# Side-chain variation at the interface between a nanobody and a bacterial PIN domain

A glutamine on a β-strand was the most distinctive residue of the site studied here, on a bacterial PIN domain-containing protein. In the starting complex, a tyrosine, a leucine and an arginine of the nanobody converged on it, with hydrophobic target residues alongside and charged helices farther out. All structures and outcomes below came from a structure prediction model, and binding was never measured.

Target sequence: MSKTLALDTNILVRAVLGDKVSNLLEKYNNNCQFLTPNNCYQELERHLPQILQKRKFQSDISSQAIADLAKIVIPITEEDYLQYKNEAQRRIKVRDPNDWEVVALAMHFDCPIWTEDKDFFGIGIATWNSQNVEIYLMQ

Starting nanobody: QLQLVESGGGLVQAGGSLRLSCTASGSQYYMGWFRQGPGKEREFVAYIRQSMPSTYYADSVKGRFTISRDNAKNTLYLQMNSLKSEDTAVYYCAALPRDDLPYRRVWGKGTRVTVSS

Predicted starting complex, target first:
């Protein structure tokens, strides 16, 4: 009874910096397949030091936290969803360079997206925010 | 549909070693191991990605267990060294199939490992 769910970079940030997302990931890892574009991990690595500085965290925490997250949220290489690039870009107005990748990943795996970003609204793929995602995970 | 067949479980003394195998019938995005101890929920042990191969381990097994893959045989291995009584569990192979819909994690039937003290 496994489910699949695609995560955007902001959800990865929340998993590293807070408890709510990481607790849900741990609770449901046995029953749900959590996926993200490999490039979302690369984006996380590039930007996490600045985010940690703004939130007064030590920057050396970031490498261990990302490694721990990758145990649960499986990075998928661009090769595997690239065929959906043009359609994904048509559907979503890009503010974040990886947004089309999350959409293309979700198209490939025919799965919903876990996101807090309203730019994903109306693109024809189900979205779940962190407040409500447990409704999907429990089904 | 992707089939996963585990083998290699058995009874072993604490401090000993075992090697588990899992043969897959088709291609996958990753293969890995989970385990379920007596009265516990199934928990992650290790996985290896098929593309840009990298390995991931639970903290409880890191340094003692080694996951590896033989691509020619489409077979996943788990080398378990320095075994402890808390490693006693049914070990399940898991994979995410490339070619089968729906794209959901598939489980083997499991292989039992018992570590005696």
């Amino acid at each position: 009874m496994s489910k699949t769910l695609a995560l955007d970079t902001n959800i990865l940030v929340r998993a590293v910096l807070g408890d709510k997302v990481s607790n849900l990931l741990e609770k449901y890892n046995n029953n749900c397949q959590f996926l993200t574009p490999n490039n979302c991990y690369q984006e996380l690595e590039r930007h996490l030091p600045q985010i940690l500085q703004k939130r007064k965290f030590q920057s050396d925490i970031s490498s261990q936290a990302i490694a721990d997250l990758a145990k649960i949220v499986i990075p998928i290489t661009e090769e595997d969803y690239l065929q959906y690039k043009n359609e994904a870009q048509r559907r979503i107005k890009v503010r974040d360079p990886n947004d089309w990748e999350v959409v293309a990943l979700a198209m490939h795996f025919d799965c919903p997206i876990w996101t807090e970003d309203k730019d994903f609204f109306g693109i024809g793929i189900a979205t779940w925010n962190s407040q409500n995602v447990e409704i999907y995970l429990m089904q | 549909q992707l089939q996963l067949v585990e083998s290699g479980g058995g009874l072993v003394q604490a401090g000993g070693s075992l090697r588990l195998s899992c043969t897959a019938s088709g291609s996958q995005y990753y293969m890995g191991w989970f385990r379920q101890g007596p009265g516990k929920e199934r928990e992650f042990v290790a996985y290896i990605r098929q593309s840009m191969p990298s390995t991931y381990y639970a903290d409880s097994v890191k340094g003692r267990f080694t996951i590896s893959r033989d691509n020619a045989k489409n077979t996943l291995y788990l080398q378990m060294n320095s075994l402890k009584s808390e490693d006693t569990a049914v070990y399940y192979c898991a994979a995410l199939p490339r070619d089968d819909l729906p794209y959901r994690r598939v489980w083997g039937k499991g292989t039992r490992v018992t570590v005696s003290s």

Residues are numbered sequentially along each chain, not by an antibody scheme. Each design was made from, and compared with, the best design up to that point, called the current lead.

## 1. Y30V and R105F

The changes Y30V in CDR1 and R105F in CDR3 replaced two partners of that target glutamine, Q33. Both had hydrogen-bonded to it. Y30 also lay against target Q33 and I74, while R105 bonded to the backbone of target N29 and C32.

The design underperformed the starting nanobody by a wide margin in silico and was dropped. The model could not place it confidently on the target. Neither new side chain can form the original hydrogen bonds, a plausible cause, although the two effects could not be separated here.

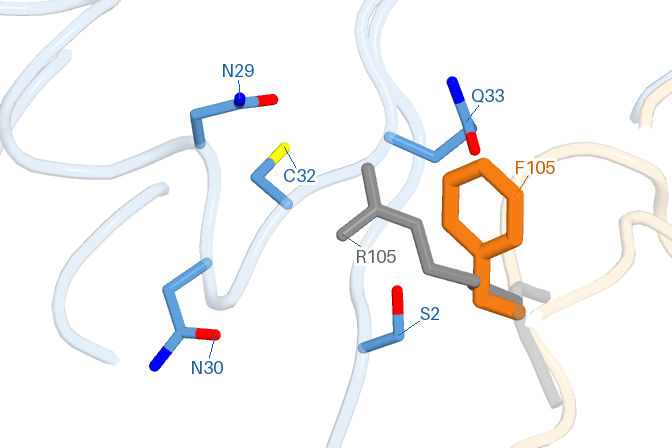
R105F laid onto the earlier pose, with the old side chain in gray, the new one in orange and target S2, N29, N30, C32 and Q33 in blue. These views use one predicted model apiece and draw its polar contacts as dashes; some don't hold up in repeat predictions, and the text doesn't count them.

## 2. L101P

L101P altered a CDR3 residue that had no consistent contact with the target. Predicted affinity increased, and this design became the current lead.

The proline made no steady contact either, but its neighbors shifted. Binder R104 gained packing against target T4 and hydrogen bonds to the backbone of target F109 and D110. Binder Y103 lost its backbone bond to T4, and binder S51 its packing on target T77. Because proline restricts backbone rotation, it may have favored a loop shape that presented R104 better.

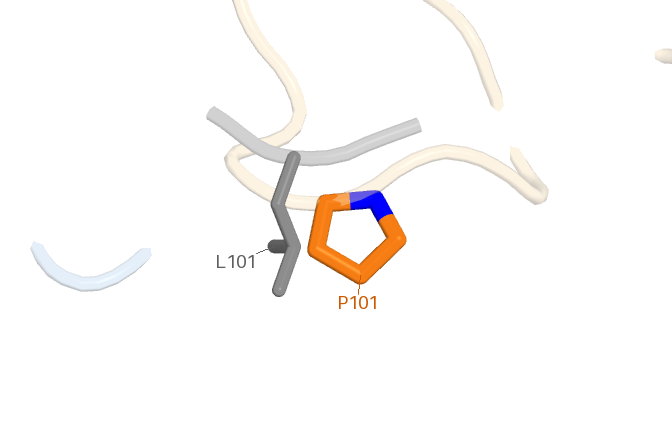
L101P, with no target residue near enough to be drawn.

## 3. Y30N

Y30N put a small amide in place of the tyrosine that bonded to target Q33 and rested on Q33 and I74. Predicted affinity decreased sharply, leaving the current lead in place.

No reliable binding geometry emerged. Asparagine can form hydrogen bonds, but it probably lacked the reach and broad packing surface of tyrosine.

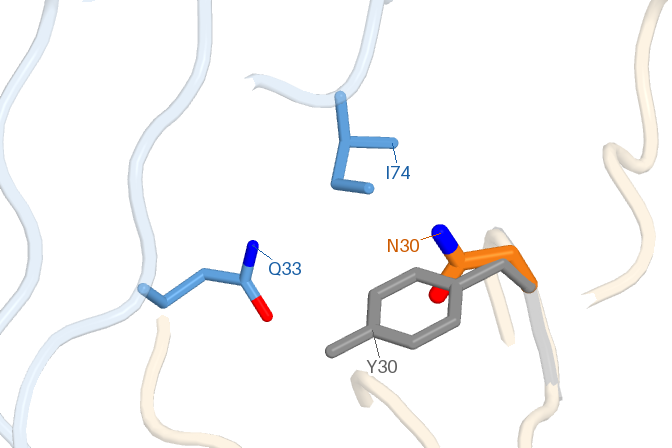
Y30N laid onto the earlier pose, beside target Q33 and I74.

## 4. Y30F

Y30F removed the hydroxyl from the same tyrosine and retained the ring that lay against target Q33 and I74. In silico, this design greatly underperformed the current lead and was set aside.

Its position on the target was uncertain. Since only the hydroxyl differed, the result suggested that the hydrogen bond to Q33 mattered and that aromatic packing alone was insufficient.

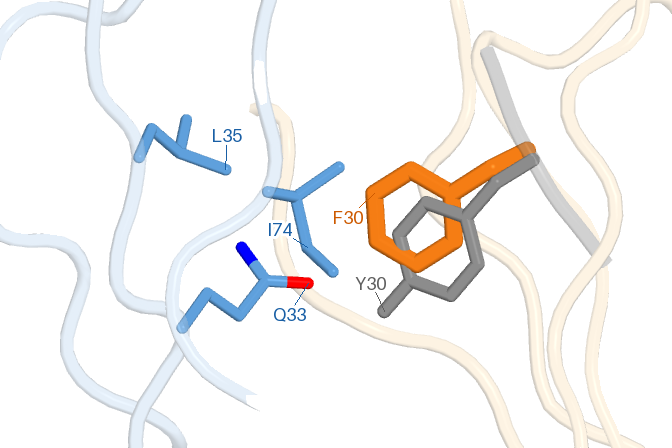
Y30F with target Q33, L35 and I74.

## 5. Y30V

Y30V, now made alone, substituted a short, branched side chain for the tyrosine facing target Q33 and I74. A large decrease in predicted affinity followed, and the tyrosine was kept.

The model again gave no trustworthy complex. Valine offers neither ring nor hydroxyl, so this change could have sufficed to explain design 1, leaving the effect of R105F unresolved.

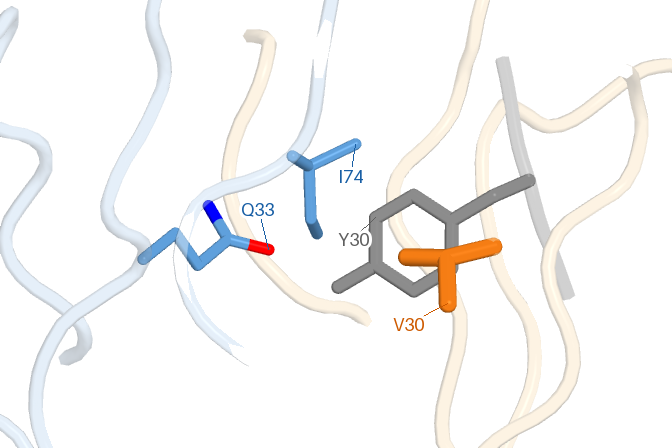
Y30V next to target Q33 and I74.

## 6. Q28T

Q28T changed a CDR1 residue that had no regular partner on the target. The design strongly outperformed the current lead in silico and replaced it, carrying both L101P and Q28T forward.

T28 likewise formed no steady contact, so the contacts did not explain the gain. A β-branched threonine might have steadied the loop bearing binder Y29 and Y30.

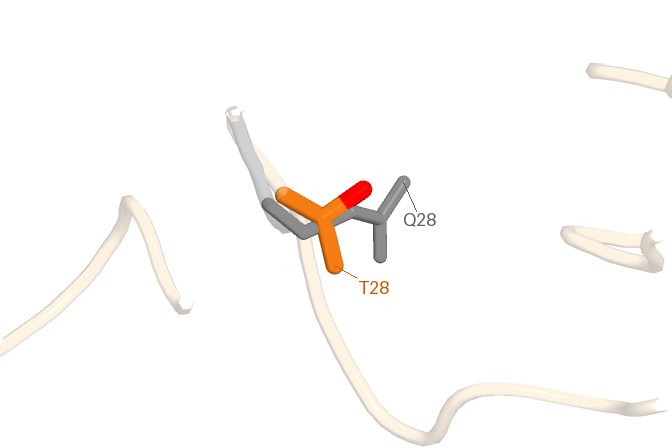
Q28T, with no target residue within drawing distance.

## 7. R104L

R104L replaced the CDR3 arginine that, in the current lead, lay against target M1 and T4 and bonded to the backbone of target F109 and D110. Predicted affinity decreased steeply, and the change was discarded.

The leucine touched only target S2, and binder P102 lost its contact with target M1. Backbone carbonyls are good partners for a long hydrogen-bond donor, so leucine probably left this part of the loop without its tether.

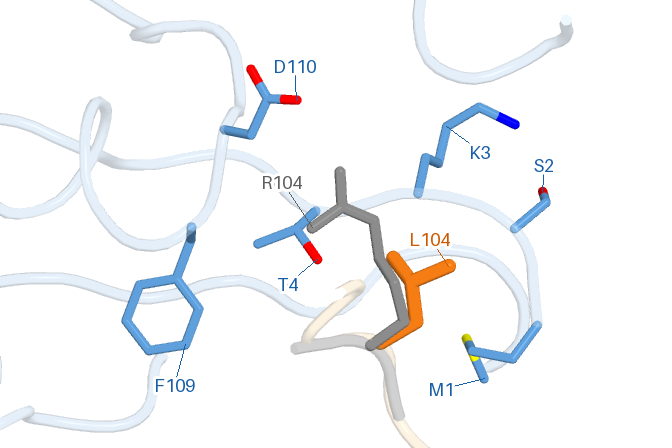
R104L among target M1, S2, K3, T4, F109 and D110.

## 8. Y30F in the presence of T28

Y30F was repeated with T28 nearby, while the tyrosine still bonded to target Q33 and packed against Q33 and I74. The design underperformed heavily in silico and was not retained.

As before, the nanobody could not be positioned with confidence. The benefit of T28 evidently did not make the hydroxyl dispensable.

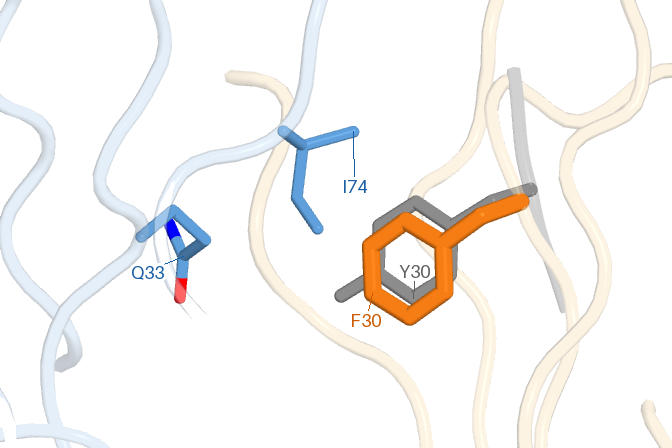
Y30F facing target Q33 and I74.

## 9. R105H

R105H exchanged the arginine that now rested on target Q33 and bonded to the backbone of target N29, N30 and C32. The result was a large decrease in predicted affinity, and the current lead stood.

The model found no dependable arrangement for the pair. Histidine is shorter and mostly neutral, and it probably could not bridge the backbone groups where the target's helix gives way to a strand.

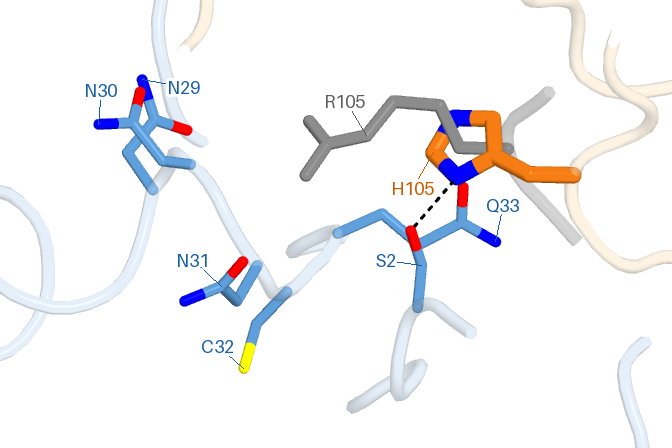
R105H near target S2, N29, N30, N31, C32 and Q33.

## 10. M52F and Y56T

M52F and Y56T were made together in the CDR2 region, where M52 had touched target T77 and Y56 had covered target A70. This design markedly underperformed in silico, so neither change was kept.

Its binding mode was unresolved. Threonine may have been too short to reach the helix, or phenylalanine too rigid to fit beside T77, but neither could be singled out.

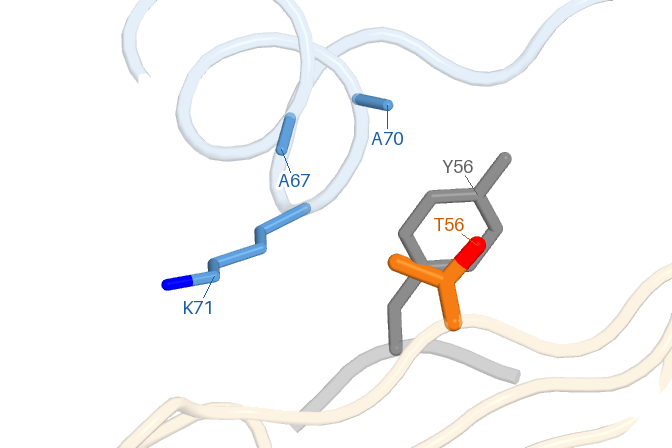
Y56T opposite target A67, A70 and K71.

## 11. Y29N and L96I

Y29N and L96I altered two residues that shared target F109 as a partner. Y29 also packed against target I76 and D80 and bonded to H108, while L96 met target Q33 and L35. Predicted affinity decreased greatly, and both changes were rejected.

The modelled complex was too uncertain for contacts to be assigned. Losing the ring, moving the leucine's branch point, or both may have spoiled the fit to this largely hydrophobic patch.

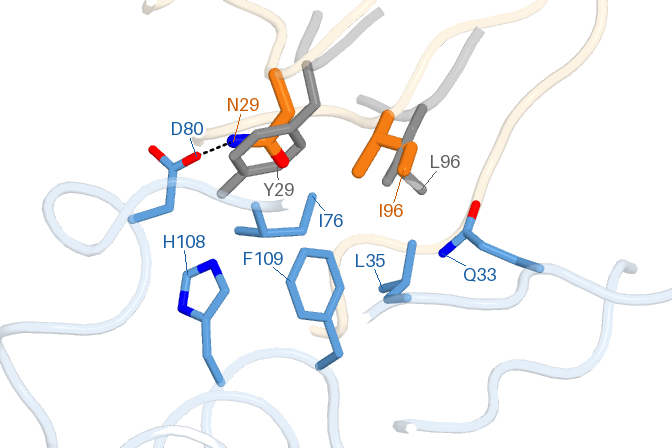
L96I and Y29N with target Q33, L35, I76, D80, H108 and F109.

## 12. P102A

P102A replaced the CDR3 proline that lay against target M1. Compared with the current lead, the design underperformed substantially in silico and went no further.

Alanine made no lasting contact. Binder R104 lost its packing on target T4 and its bonds to the F109 and D110 backbone, while binder Y103 regained its backbone bond to T4. This largely reversed the rearrangement in design 2, suggesting that the adjacent prolines shaped the loop together.

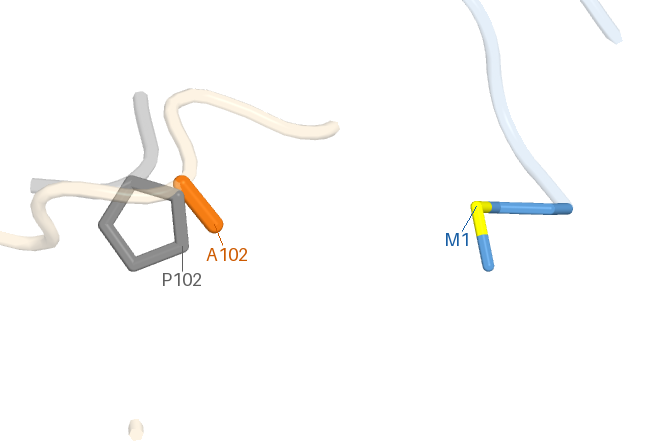
P102A beside target M1.

## 13. Y56M

Y56M substituted a flexible side chain for the ring lying on target A70. Predicted affinity decreased considerably, so Y56 stayed.

The methionine leaned on target K71 instead. Farther away, binder P102 left target M1, and binder R104 lost target T4 and the D110 backbone while bonding to the backbone of S2. A flat ring may cover the small alanine better and help to orient the whole nanobody.

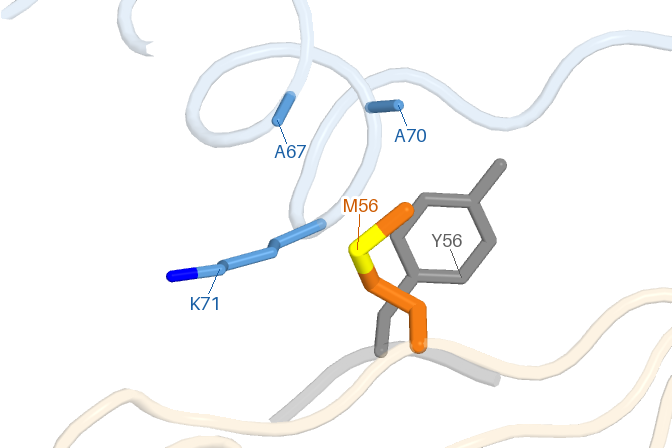
Y56M alongside target A67, A70 and K71.

## 14. M52D and P53G

M52D and P53G changed adjacent CDR2 residues, of which M52 rested on target T77 and P53 had no steady partner. The design outperformed the current lead in silico, and both changes were carried forward.

Neither new residue contacted the target consistently, so the contacts offered no explanation. Aspartate and glycine are common in tight turns and may have relaxed the loop, although their separate contributions remained unknown.

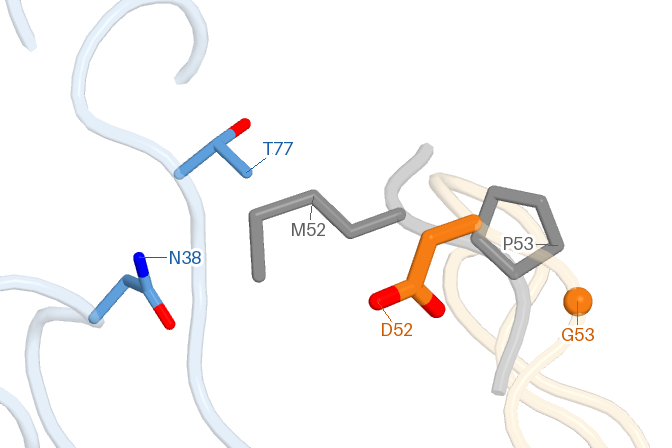
M52D and P53G near target N38 and T77.

## 15. Y47F and S51Y

Y47F was combined with S51Y. At the base of CDR2, Y47 had bonded to the backbone of target A70 and packed against K71 and I74, whereas S51 only grazed target T77. Predicted affinity decreased by a large margin, and the current lead was unchanged.

F47 kept the packing but lost the hydrogen bond, and Y51 settled against T77. Packing was also lost between binder Y30, F34 and F44 and target Q33, N29 and K71, respectively, and binder K62 approached the like-charged K71. The missing hydroxyl or the added bulk may have displaced the nanobody, but neither change was tested alone.

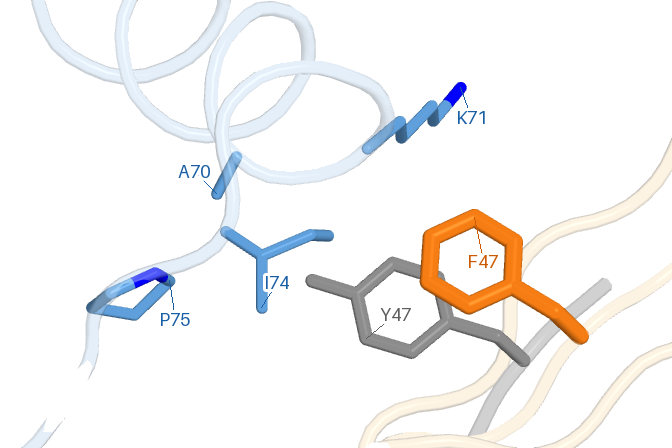
Y47F with target A70, K71, I74 and P75.

## The highest-ranked design

Design 14, carrying Q28T, M52D, P53G and L101P, ranked highest. It far outperformed the starting nanobody in silico, and its interface was predicted with confidence.

Final sequence: QLQLVESGGGLVQAGGSLRLSCTASGSTYYMGWFRQGPGKEREFVAYIRQSDGSTYYADSVKGRFTISRDNAKNTLYLQMNSLKSEDTAVYYCAALPRDDPPYRRVWGKGTRVTVSS

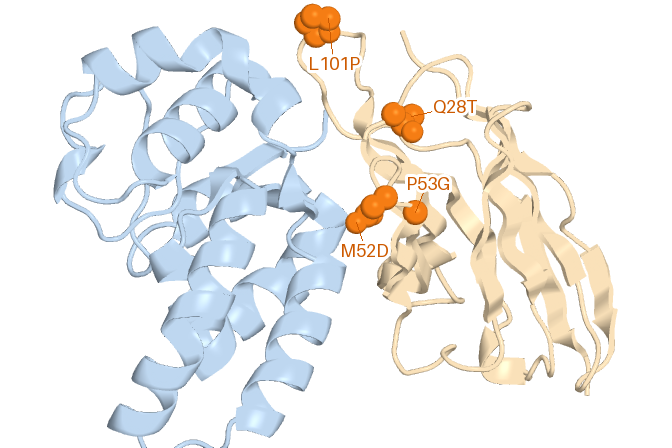
The final complex, with the target in pale blue, the binder in pale orange and the side chains that differ from the start as orange spheres.

## What the predictions favored

Around target Q33, the predictions favored side chains that combined reach with hydrogen bonding. Binder position 30 called for tyrosine, as phenylalanine, asparagine and valine all ranked far lower. Arginines at binder positions 104 and 105 bonded to the target backbone and were strongly preferred to leucine and histidine, respectively.

On the target helix bearing A70 and K71, binder Y56 was preferred to methionine. Binder Y47 on the same helix, and Y29 and L96 around target F109, also appeared worth keeping, although they were varied only in paired changes. Salt bridges from binder D59 to target K71 and from binder R98 to target E79 and D80 were modelled but untested.

The gains all came from loop residues that made no steady contact once changed: threonine at 28, aspartate and glycine together at 52 and 53, and proline at 101 beside the existing P102. The predictions therefore favored adjusting the supporting loops, and weighed against shortening the central aromatic and arginine side chains, removing their hydrogen-bonding groups or loosening the proline pair in CDR3.